# Designing a minibinder for a putative CheW protein

The target is the putative chemotaxis protein CheW from Hyphomicrobiales.

Target sequence: MNETQTGNKTSGLEIISFFLGEQVFSVNIMSVREIRGWAPATPLAHAPSHVLGVINLRGTVIPVIDMALRLGLEAIDPTERSAIIVASIRGQLVGLLVDNVSDMVTVTEDEIQSVPEVGATEVQRMTTSIIAKDKQMISHLDLDSLLDEEGELAA

Starting binder sequence: SYIVRYRFLRKLLQHFIRRLENGEKLEALEDYGVDAKPLKKFLDYIEKKHPPGEDDVVVNEGDLDEDLKKAFNYLADVKIPGIKPVPNQ

Here is the predicted structure of the unmutated complex.
């Protein structure tokens, strides 16, 4: 499973990085449809704890999740620096609340380290690679893992 | 007045400009009447105001023409990371 070689040598991995507490994570920027500042979500009854509720994005209602809670970390206490990253996952829009957006970078193969086998924590399970860039270690997340096989937000 | 985190916002906007020029439709921008042209003009504007050795750029709303204002209104209304109002004294 090392399909790291593409037919296009100009296509590096483009990421957007963000903080959850003190830890740095990233997602593929191509999955991102919009980035906006924090705004309260409308709560949903009977939703998993990491699903804060929904927001109305120009007539489309999308769920917003607390990415820290989703990864088994302490819940985000939103501030004016907090952001919602609107991502498209299997054609569904999902808002990802993060503590603070850090940077956008293009990473090369020599900056990407594969991770060992699936670990026990949610961070370890969702992390597909570790990026070592600019003296940071960034856990690169697979957003597809947010949805179960039926396309529903997983508990 | 607003403070723009120049290097981050430049990277973010250049990325979305590339997607728009490749034919992708980004609905948020369409609602504000913002395609690649107003975004490029806004990047050129903040680059001209970018002081050497600093990352923060101060943008005065009163200095913006109509095209620049379209891009600015989108960025400010959605509170995009990398742009925020100057705190009151």
């Amino acid at each position: 499973m090392n399909e790291t070689q593409t037919g296009n040598k100009t296509s590096g991995l483009e990421i957007i990085s963000f903080f959850l507490g003190e830890q740095v994570f990233s997602v593929n920027i191509m999955s991102v449809r919009e980035i906006r500042g924090w705004a309260p979500a409308t709560p949903l009854a009977h939703a998993p704890s990491h699903v804060l509720g929904v927001i109305n994005l120009r007539g489309t209602v999308i769920p917003v999740i607390d990415m820290a809670l989703r990864l088994g970390l302490e819940a985000i206490d939103p501030t004016e620096r907090s952001a919602i990253i609107v991502a498209s996952i299997r054609g569904q829009l999902v808002g990802l609340l993060v503590d603070n957006v850090s940077d956008m970078v293009t990473v090369t193969e020599d900056e990407i380290q594969s991770v060992p086998e699936v670990g026990a924590t949610e961070v370890q399970r969702m992390t597909t690679s570790i990026i070592a860039k600019d003296k940071q270690m960034i856990s690169h997340l697979d957003l597809d893992s947010l949805l179960d096989e039926e396309g529903e937000l997983a508990a | 007045s607003y403070i723009v985190r120049y290097r981050f916002l430049r990277k973010l906007l250049q990325h979305f400009i590339r997607r728009l020029e490749n034919g992708e439709k980004l609905e948020a921008l369409e609602d504000y009447g913002v395609d690649a042209k107003p975004l490029k003009k806004f990047l050129d504007y903040i680059e001209k105001k970018h002081p050497p050795g600093e990352d923060d750029v101060v943008v005065n709303e009163g200095d913006l023409d109509e095209d620049l204002k379209k891009a600015f209104n989108y960025l400010a209304d959605v509170k995009i990371p990398g742009i925020k109002p100057v705190p009151n004294q």

Every structure and every change in binding described here is computed, not measured.

## 1. K11V/V78L

Does K11V/V78L help or harm the predicted binding of the starting design, our current lead?

Result: It harms it badly, so the lead stays. Binder Lys11 makes a salt bridge with target Asp103 and a hydrogen bond to the Met104 backbone, whereas valine offers only nonpolar contact. Binder Leu78 also loses valine's contact with target Arg36 and its backbone bond to Gly37. Either loss could be responsible.

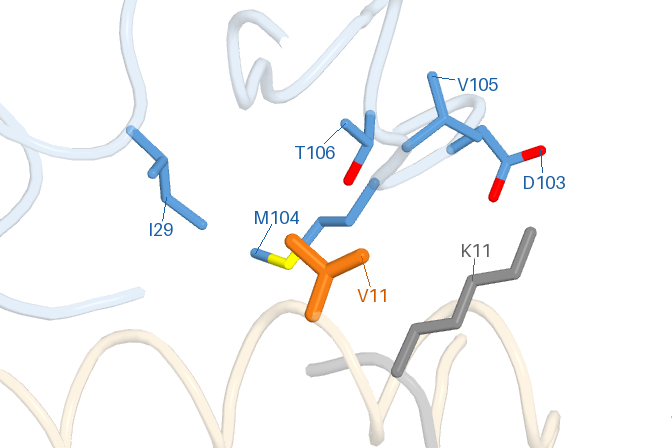
K11V near target Asp103, Met104 and Val105, with the old side chain gray, the new one orange and target residues blue. The close-ups each come from a single predicted structure, whose polar contacts are dashed; only those that persist from model to model count as bonds in the text.

## 2. E24Q/A28R

True or false: E24Q/A28R strengthens predicted binding.

Result: False; predicted binding weakens. Binder position 24 only grazes target Arg33 either way. In the binder's second helix, Ala28 rests against target Glu34, but its replacement puts a positive charge near target Arg36. Repulsion is a plausible cost.

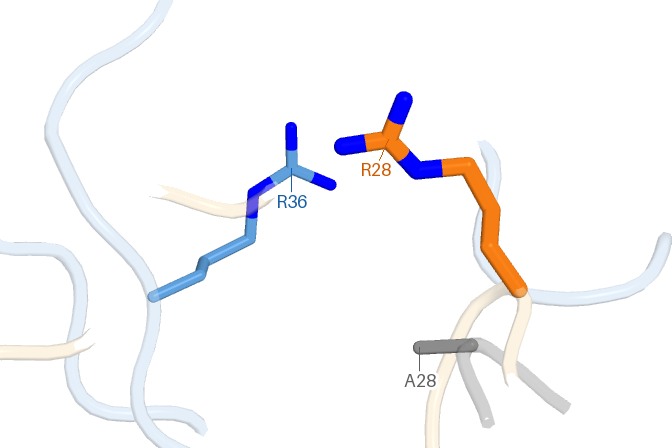
A28R near target Arg36, with the old binder laid onto the new pose.

## 3. K11S/H15M

Can the K11S/H15M variant out-bind the current lead in the prediction?

Result: No, it falls far short. Both swaps lie in the binder's first helix. Met15 keeps histidine's contacts with target Ile29 and Met104, but Ser11 loses lysine's bonds to target Asp103 and Met104, probably because it is short and uncharged.

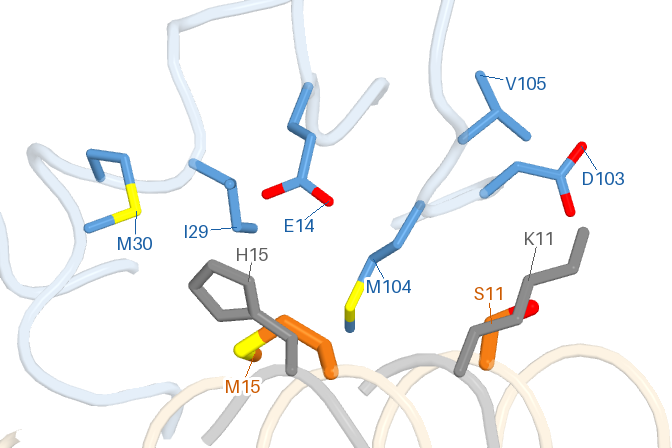
K11S/H15M near target Ile29, Asp103 and Met104.

## 4. F16E/P81K

Is F16E/P81K expected to help or harm binding?

Result: It is expected to harm it severely, and the complex cannot be modelled reliably. In the lead, binder Phe16 brushes target Val32 and Arg33, while binder Pro81 nestles against target Ile35, Arg36 and Val101. Charges may suit neither site, but there are no dependable new contacts to check.

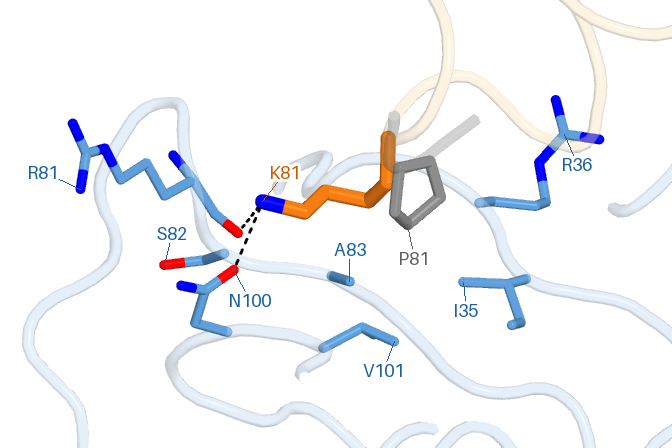
P81K near target Ile35, Arg36 and Val101.

## 5. F16A/I80K

True or false: F16A/I80K improves predicted binding.

Result: False; it becomes much weaker. Binder Lys80 gains a hydrogen bond to the target's Ile35 backbone, but Ala16 makes no lasting contact. Binder Leu12 also loses target Ile35, and binder Arg19 loses Ile29 and Met30. Phe16 may help position the first helix.

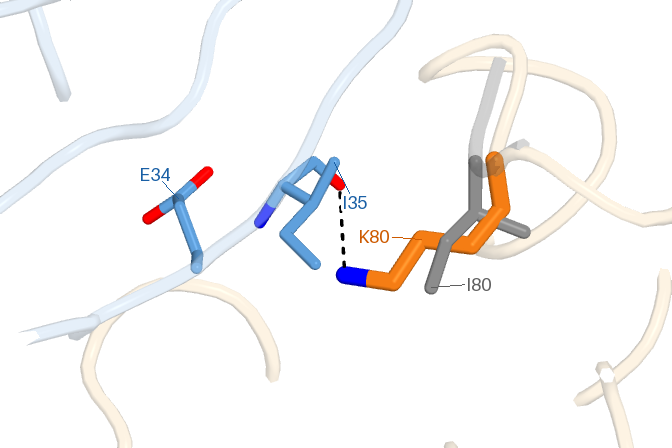
I80K beside target Glu34 and Ile35.

## 6. F8I/A28E

Is F8I/A28E predicted to out-bind the current lead?

Result: No, it trails by a wide margin. Binder Ile8 touches target Val101 and Asp103, as phenylalanine does, and binder Glu28 gains a salt bridge with target Arg33. However, binder Arg5 and Arg19 lose hydrogen bonds to the target backbone at Ser102 and Ile29, respectively. A new salt bridge does not guarantee a better overall fit.

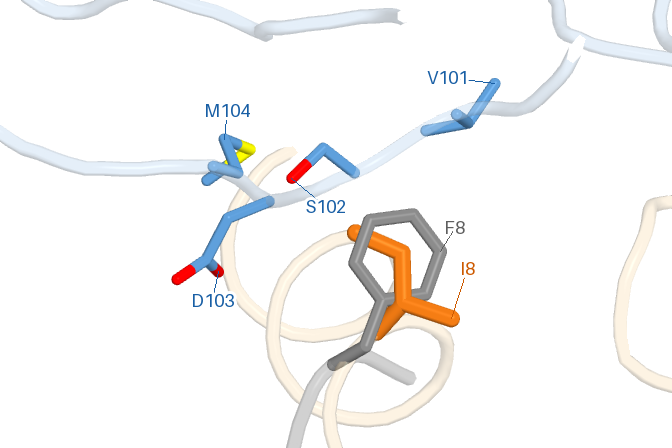
F8I near target Val101 and Asp103.

## 7. R5I/K79Y

Does R5I/K79Y help or harm modelled binding?

Result: It harms it greatly. Arg5, in the binder's first strand, donates a hydrogen bond to the target's Ser102 backbone, which isoleucine's side chain cannot do. Binder Tyr79 only skims target Ile35, and binder positions 78 and 79 both lose their backbone bonds to target Gly37. Separate parts of the interface thus loosen together.

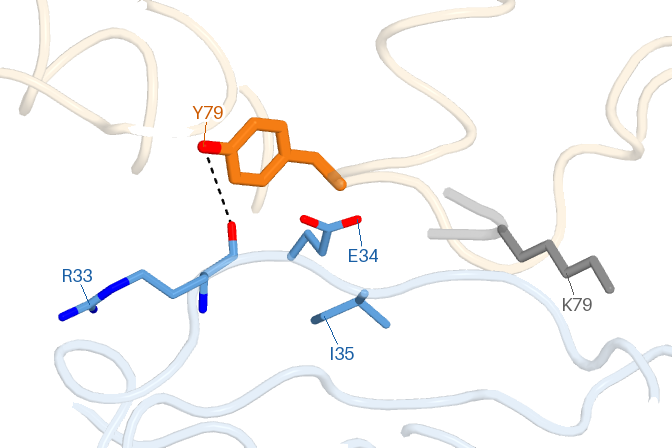
K79Y near target Arg33, Glu34 and Ile35, with the old binder laid onto the new pose.

## 8. F8R/R19K

True or false: F8R/R19K is predicted to tighten binding.

Result: False; the prediction is far worse and yields no trustworthy pose. Binder Arg8 would put a charge where phenylalanine meets target Val101. Lys19 keeps its positive charge but lacks arginine's branched tip, which suits hydrogen bonding to the target backbone at Ile29 and Val32. Either explanation remains tentative.

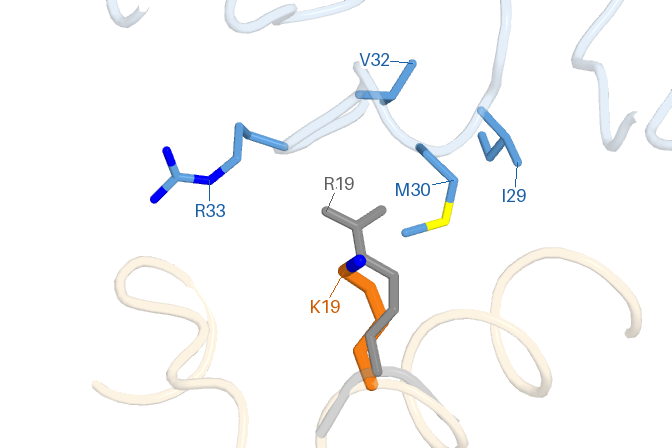
R19K near target Ile29, Met30, Val32 and Arg33, with the variant laid onto the earlier design's pose.

## 9. R19V/E24D

Can R19V/E24D beat the current lead on predicted binding?

Result: No, it falls well behind. Binder Val19 relieves a like-charge encounter with target Arg33, but gives up the bonds to Ile29 and Val32 and the contact with Met30. Binder His15 takes over those bonds while losing target Met104, apparently a poor exchange. Binder position 24 stays peripheral.

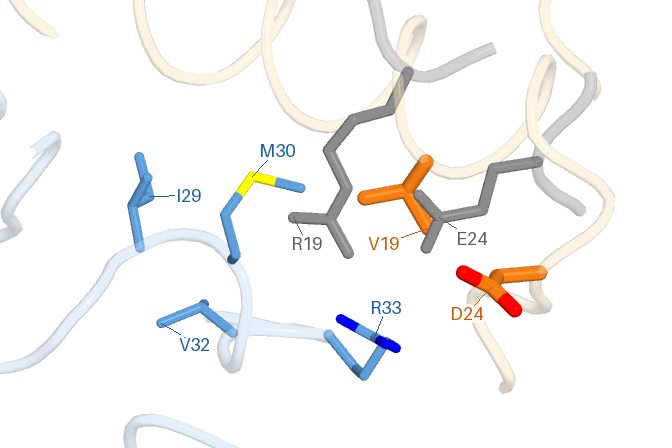
R19V/E24D near target Ile29, Met30, Val32 and Arg33.

## 10. H15S/K69R

In the prediction, does H15S/K69R help or harm binding?

Result: It does considerable harm. Binder position 69, in the fourth helix, has no stable target contact with either residue. The likelier cause is binder Ser15, which seems too small to fill histidine's place against target Ile29 and Met104.

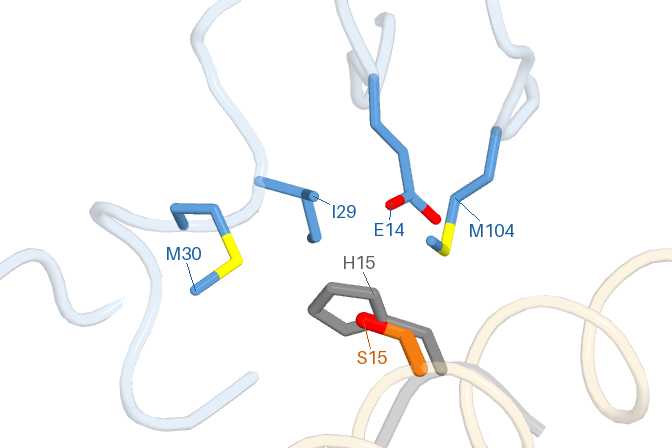
H15S near target Glu14, Ile29 and Met104.

## 11. K11E/L12V

True or false: K11E/L12V strengthens computed binding.

Result: False; it gets weaker. Binder Glu11 still leans on target Met104, but loses the hydrogen bond there and, being negative, cannot pair with Asp103. The shorter binder Val12 hardly reaches target Ile35 and Met104, which leucine contacts fully. Both swaps plausibly contribute.

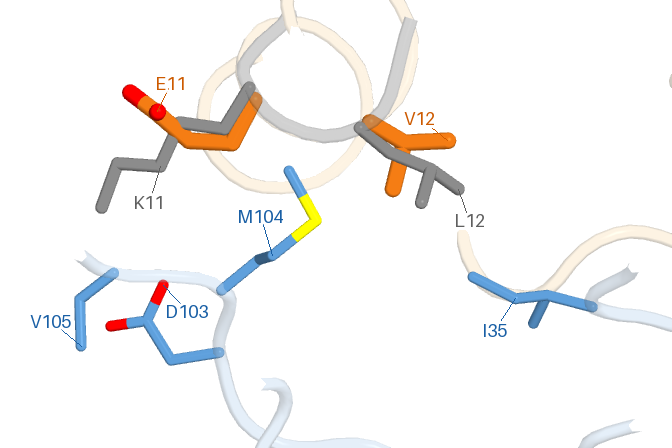
K11E/L12V near target Ile35, Asp103 and Met104.

## 12. H15S/V78N

Is the H15S/V78N variant expected to out-bind the current lead?

Result: No, it falls far short. Binder Asn78 keeps the backbone bond to target Gly37 and trades nonpolar contact with Arg36 for a hydrogen bond. Binder Ser15 again pulls back from target Ile29 and Met104. Its presence in another poor variant casts suspicion on serine and leaves asparagine's effect unclear.

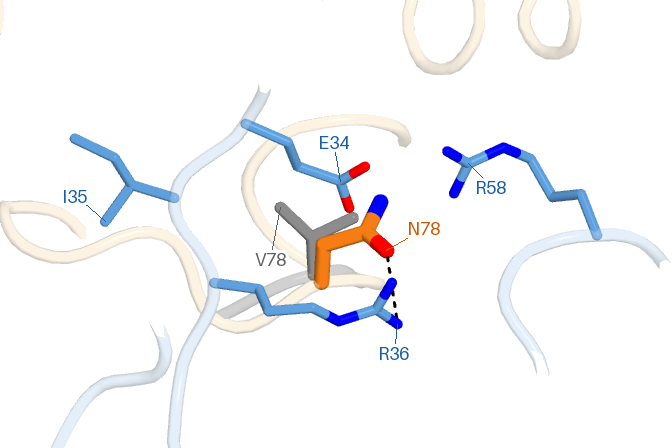
V78N near target Glu34, Ile35, Arg36 and Arg58.

## 13. H15W/D31W

Does H15W/D31W help or harm predicted binding?

Result: It harms it. Binder Trp15 keeps target Ile29 and Met104 and also reaches Val32 and Ile35, but nearby binder Arg19 loses Ile29 and Met30, perhaps through crowding. Binder Trp31 forfeits aspartate's salt bridge with target Arg58. The broader nonpolar contact apparently does not repay these losses.

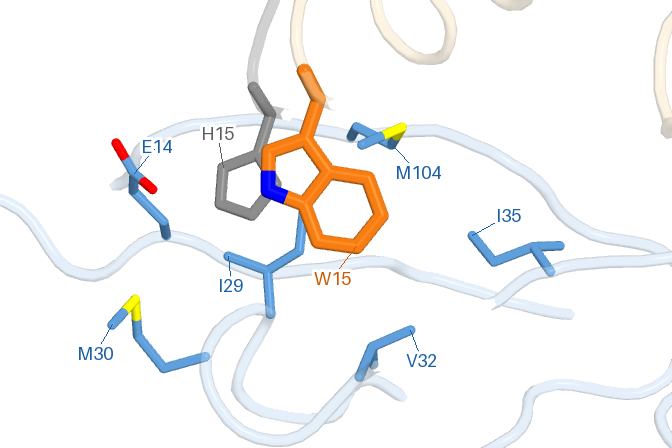
H15W among target Ile29, Val32, Ile35 and Met104.

## 14. E27D/P81I

True or false: E27D/P81I improves modelled binding.

Result: False; it drops sharply. Binder Asp27 loses glutamate's faint contacts with target Arg33 and Arg58. Binder Ile81, which has the backbone NH that proline lacks, forms a backbone bond with target Ile35. Yet it loses Arg36 and Val101, and binder Val78 lets go of target Gly37, suggesting a poorer fit for this loop.

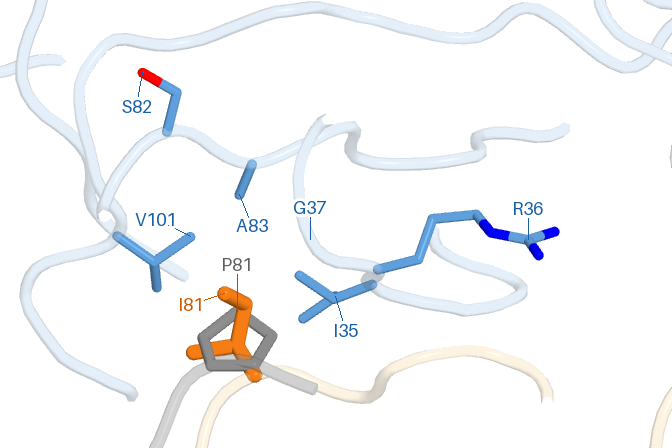
P81I near target Ile35, Arg36 and Val101.

## 15. F8Y/P81V

Can F8Y/P81V out-bind the current lead, as computed?

Result: No, it does far worse, with no reliable placement on the target. Binder Phe8 and Pro81 both touch target Val101 in the lead. An added hydroxyl or a branched side chain might disturb that patch, but the contacts cannot settle the cause.

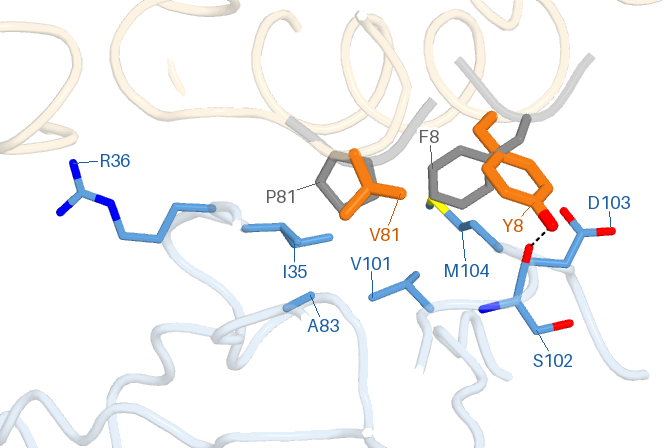
F8Y/P81V around target Ile35, Val101 and Asp103.

## 16. V78H/I80D

Is V78H/I80D predicted to help or harm binding?

Result: It is predicted to help, and this variant becomes the current lead. Binder His78 preserves valine's contact with target Arg36 and its backbone bond to Gly37, while adding hydrogen bonds to Glu34 and Arg36. A ring that both donates and accepts hydrogen bonds plausibly suits these oppositely charged neighbors. Binder Asp80, like isoleucine, only brushes target Ile35, though its share of the gain cannot be separated.

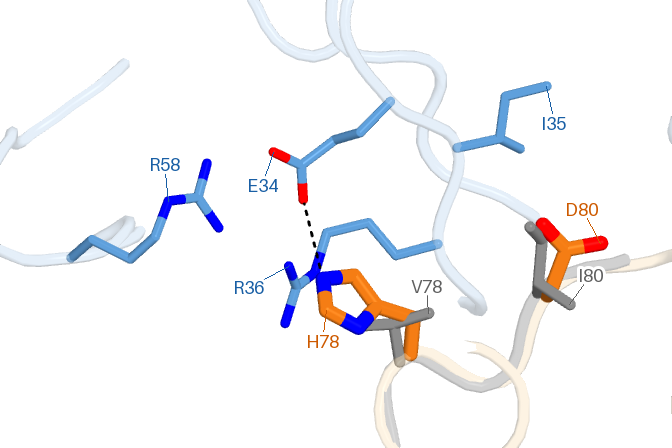
V78H/I80D near target Glu34, Ile35, Arg36 and Arg58.

## 17. K79Y/P81F

True or false: adding K79Y/P81F to the current lead strengthens predicted binding.

Result: True, it improves, and both swaps carry forward into a new lead. The pose shifts. Binder Tyr79 trades its backbone bond with target Gly37 for contact with Glu34 and Ile35. Binder Phe81 keeps target Ile35 and Val101, adds Arg36 and bonds to the Ile35 backbone. Its broad ring may cover this patch better than the other side chains tried.

Elsewhere, binder Phe8 replaces Leu12 against target Ile35, binder Asp77 gains a backbone hydrogen bond to target Arg58, and binder Arg19 loses its bonds to Ile29 and Val32. K79Y also appears in a much poorer variant alongside R5I, so its value may depend on the accompanying swaps.

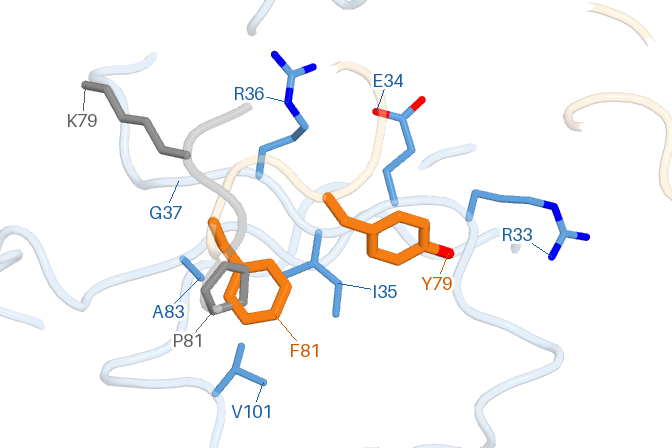
K79Y/P81F near target Glu34, Ile35, Arg36 and Val101.

## 18. L12P/D77A

Is L12P/D77A expected to out-bind the current lead?

Result: No, it falls far short and has no dependable pose. Proline probably disrupts the binder's first helix, where Leu12 touches target Met104. Binder Asp77 bonds to target Arg58 through backbone, so the contacts say little about the cost of alanine there.

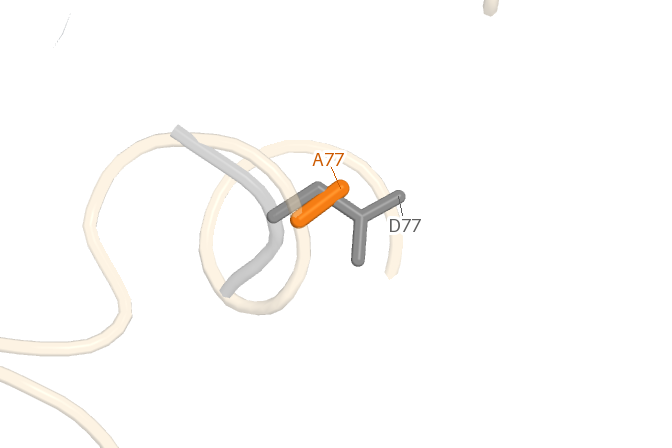
D77A, with no target residue close enough to be drawn.

## What this target wants from a binder

The best design is variant 17, which carries V78H/K79Y/I80D/P81F. It is predicted to bind far better than the starting design, with a confidently modelled interface.

Final binder sequence: SYIVRYRFLRKLLQHFIRRLENGEKLEALEDYGVDAKPLKKFLDYIEKKHPPGEDDVVVNEGDLDEDLKKAFNYLADHYDFGIKPVPNQ

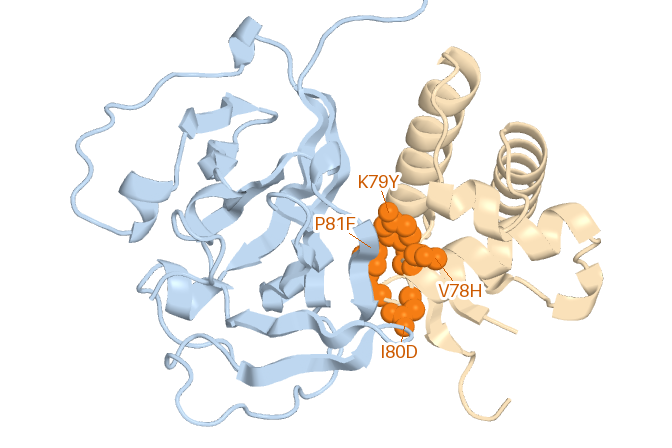
The final complex, with the target pale blue, the binder pale orange and the side chains that differ from the start as orange spheres.

Because every variant pairs its swaps, preferences at single positions are inferences. Near the binder's start, the predictions favor Arg5 for hydrogen bonds to the target backbone at Val101 and Ser102. In the first helix, they favor nonpolar Phe8 against target Ile16, Ile35, Val101 and Met104, with Leu12 also on Met104. Long, positive side chains suit the target's acids: binder Lys11 pairs with Asp103, and binder Arg18 with Glu14. Binder His15 combines a hydrogen bond to target Glu14 with enough bulk for Ile29 and Met104, while binder Arg19 rests on Met30.

At binder positions 78 to 81, the predictions favor rings and an acid along the target's Glu34–Gly37 strand. Binder His78 now touches target Glu34 and hydrogen-bonds to Arg58, Tyr79 covers Glu34 and Ile35, and Phe81 spans Ile35, Arg36 and Val101. In this final pose, binder Asp80 forms a salt bridge with target Arg36. Binder positions 78, 80 and 81 also bond backbone to backbone with target Ile35.

The predictions argue against shrinking binder positions 11, 12, 15, 16 or 19, replacing Phe8, putting proline into the first helix, or bringing a positive charge toward target Arg36. They favor adding contacts along that target strand while keeping the first helix seated.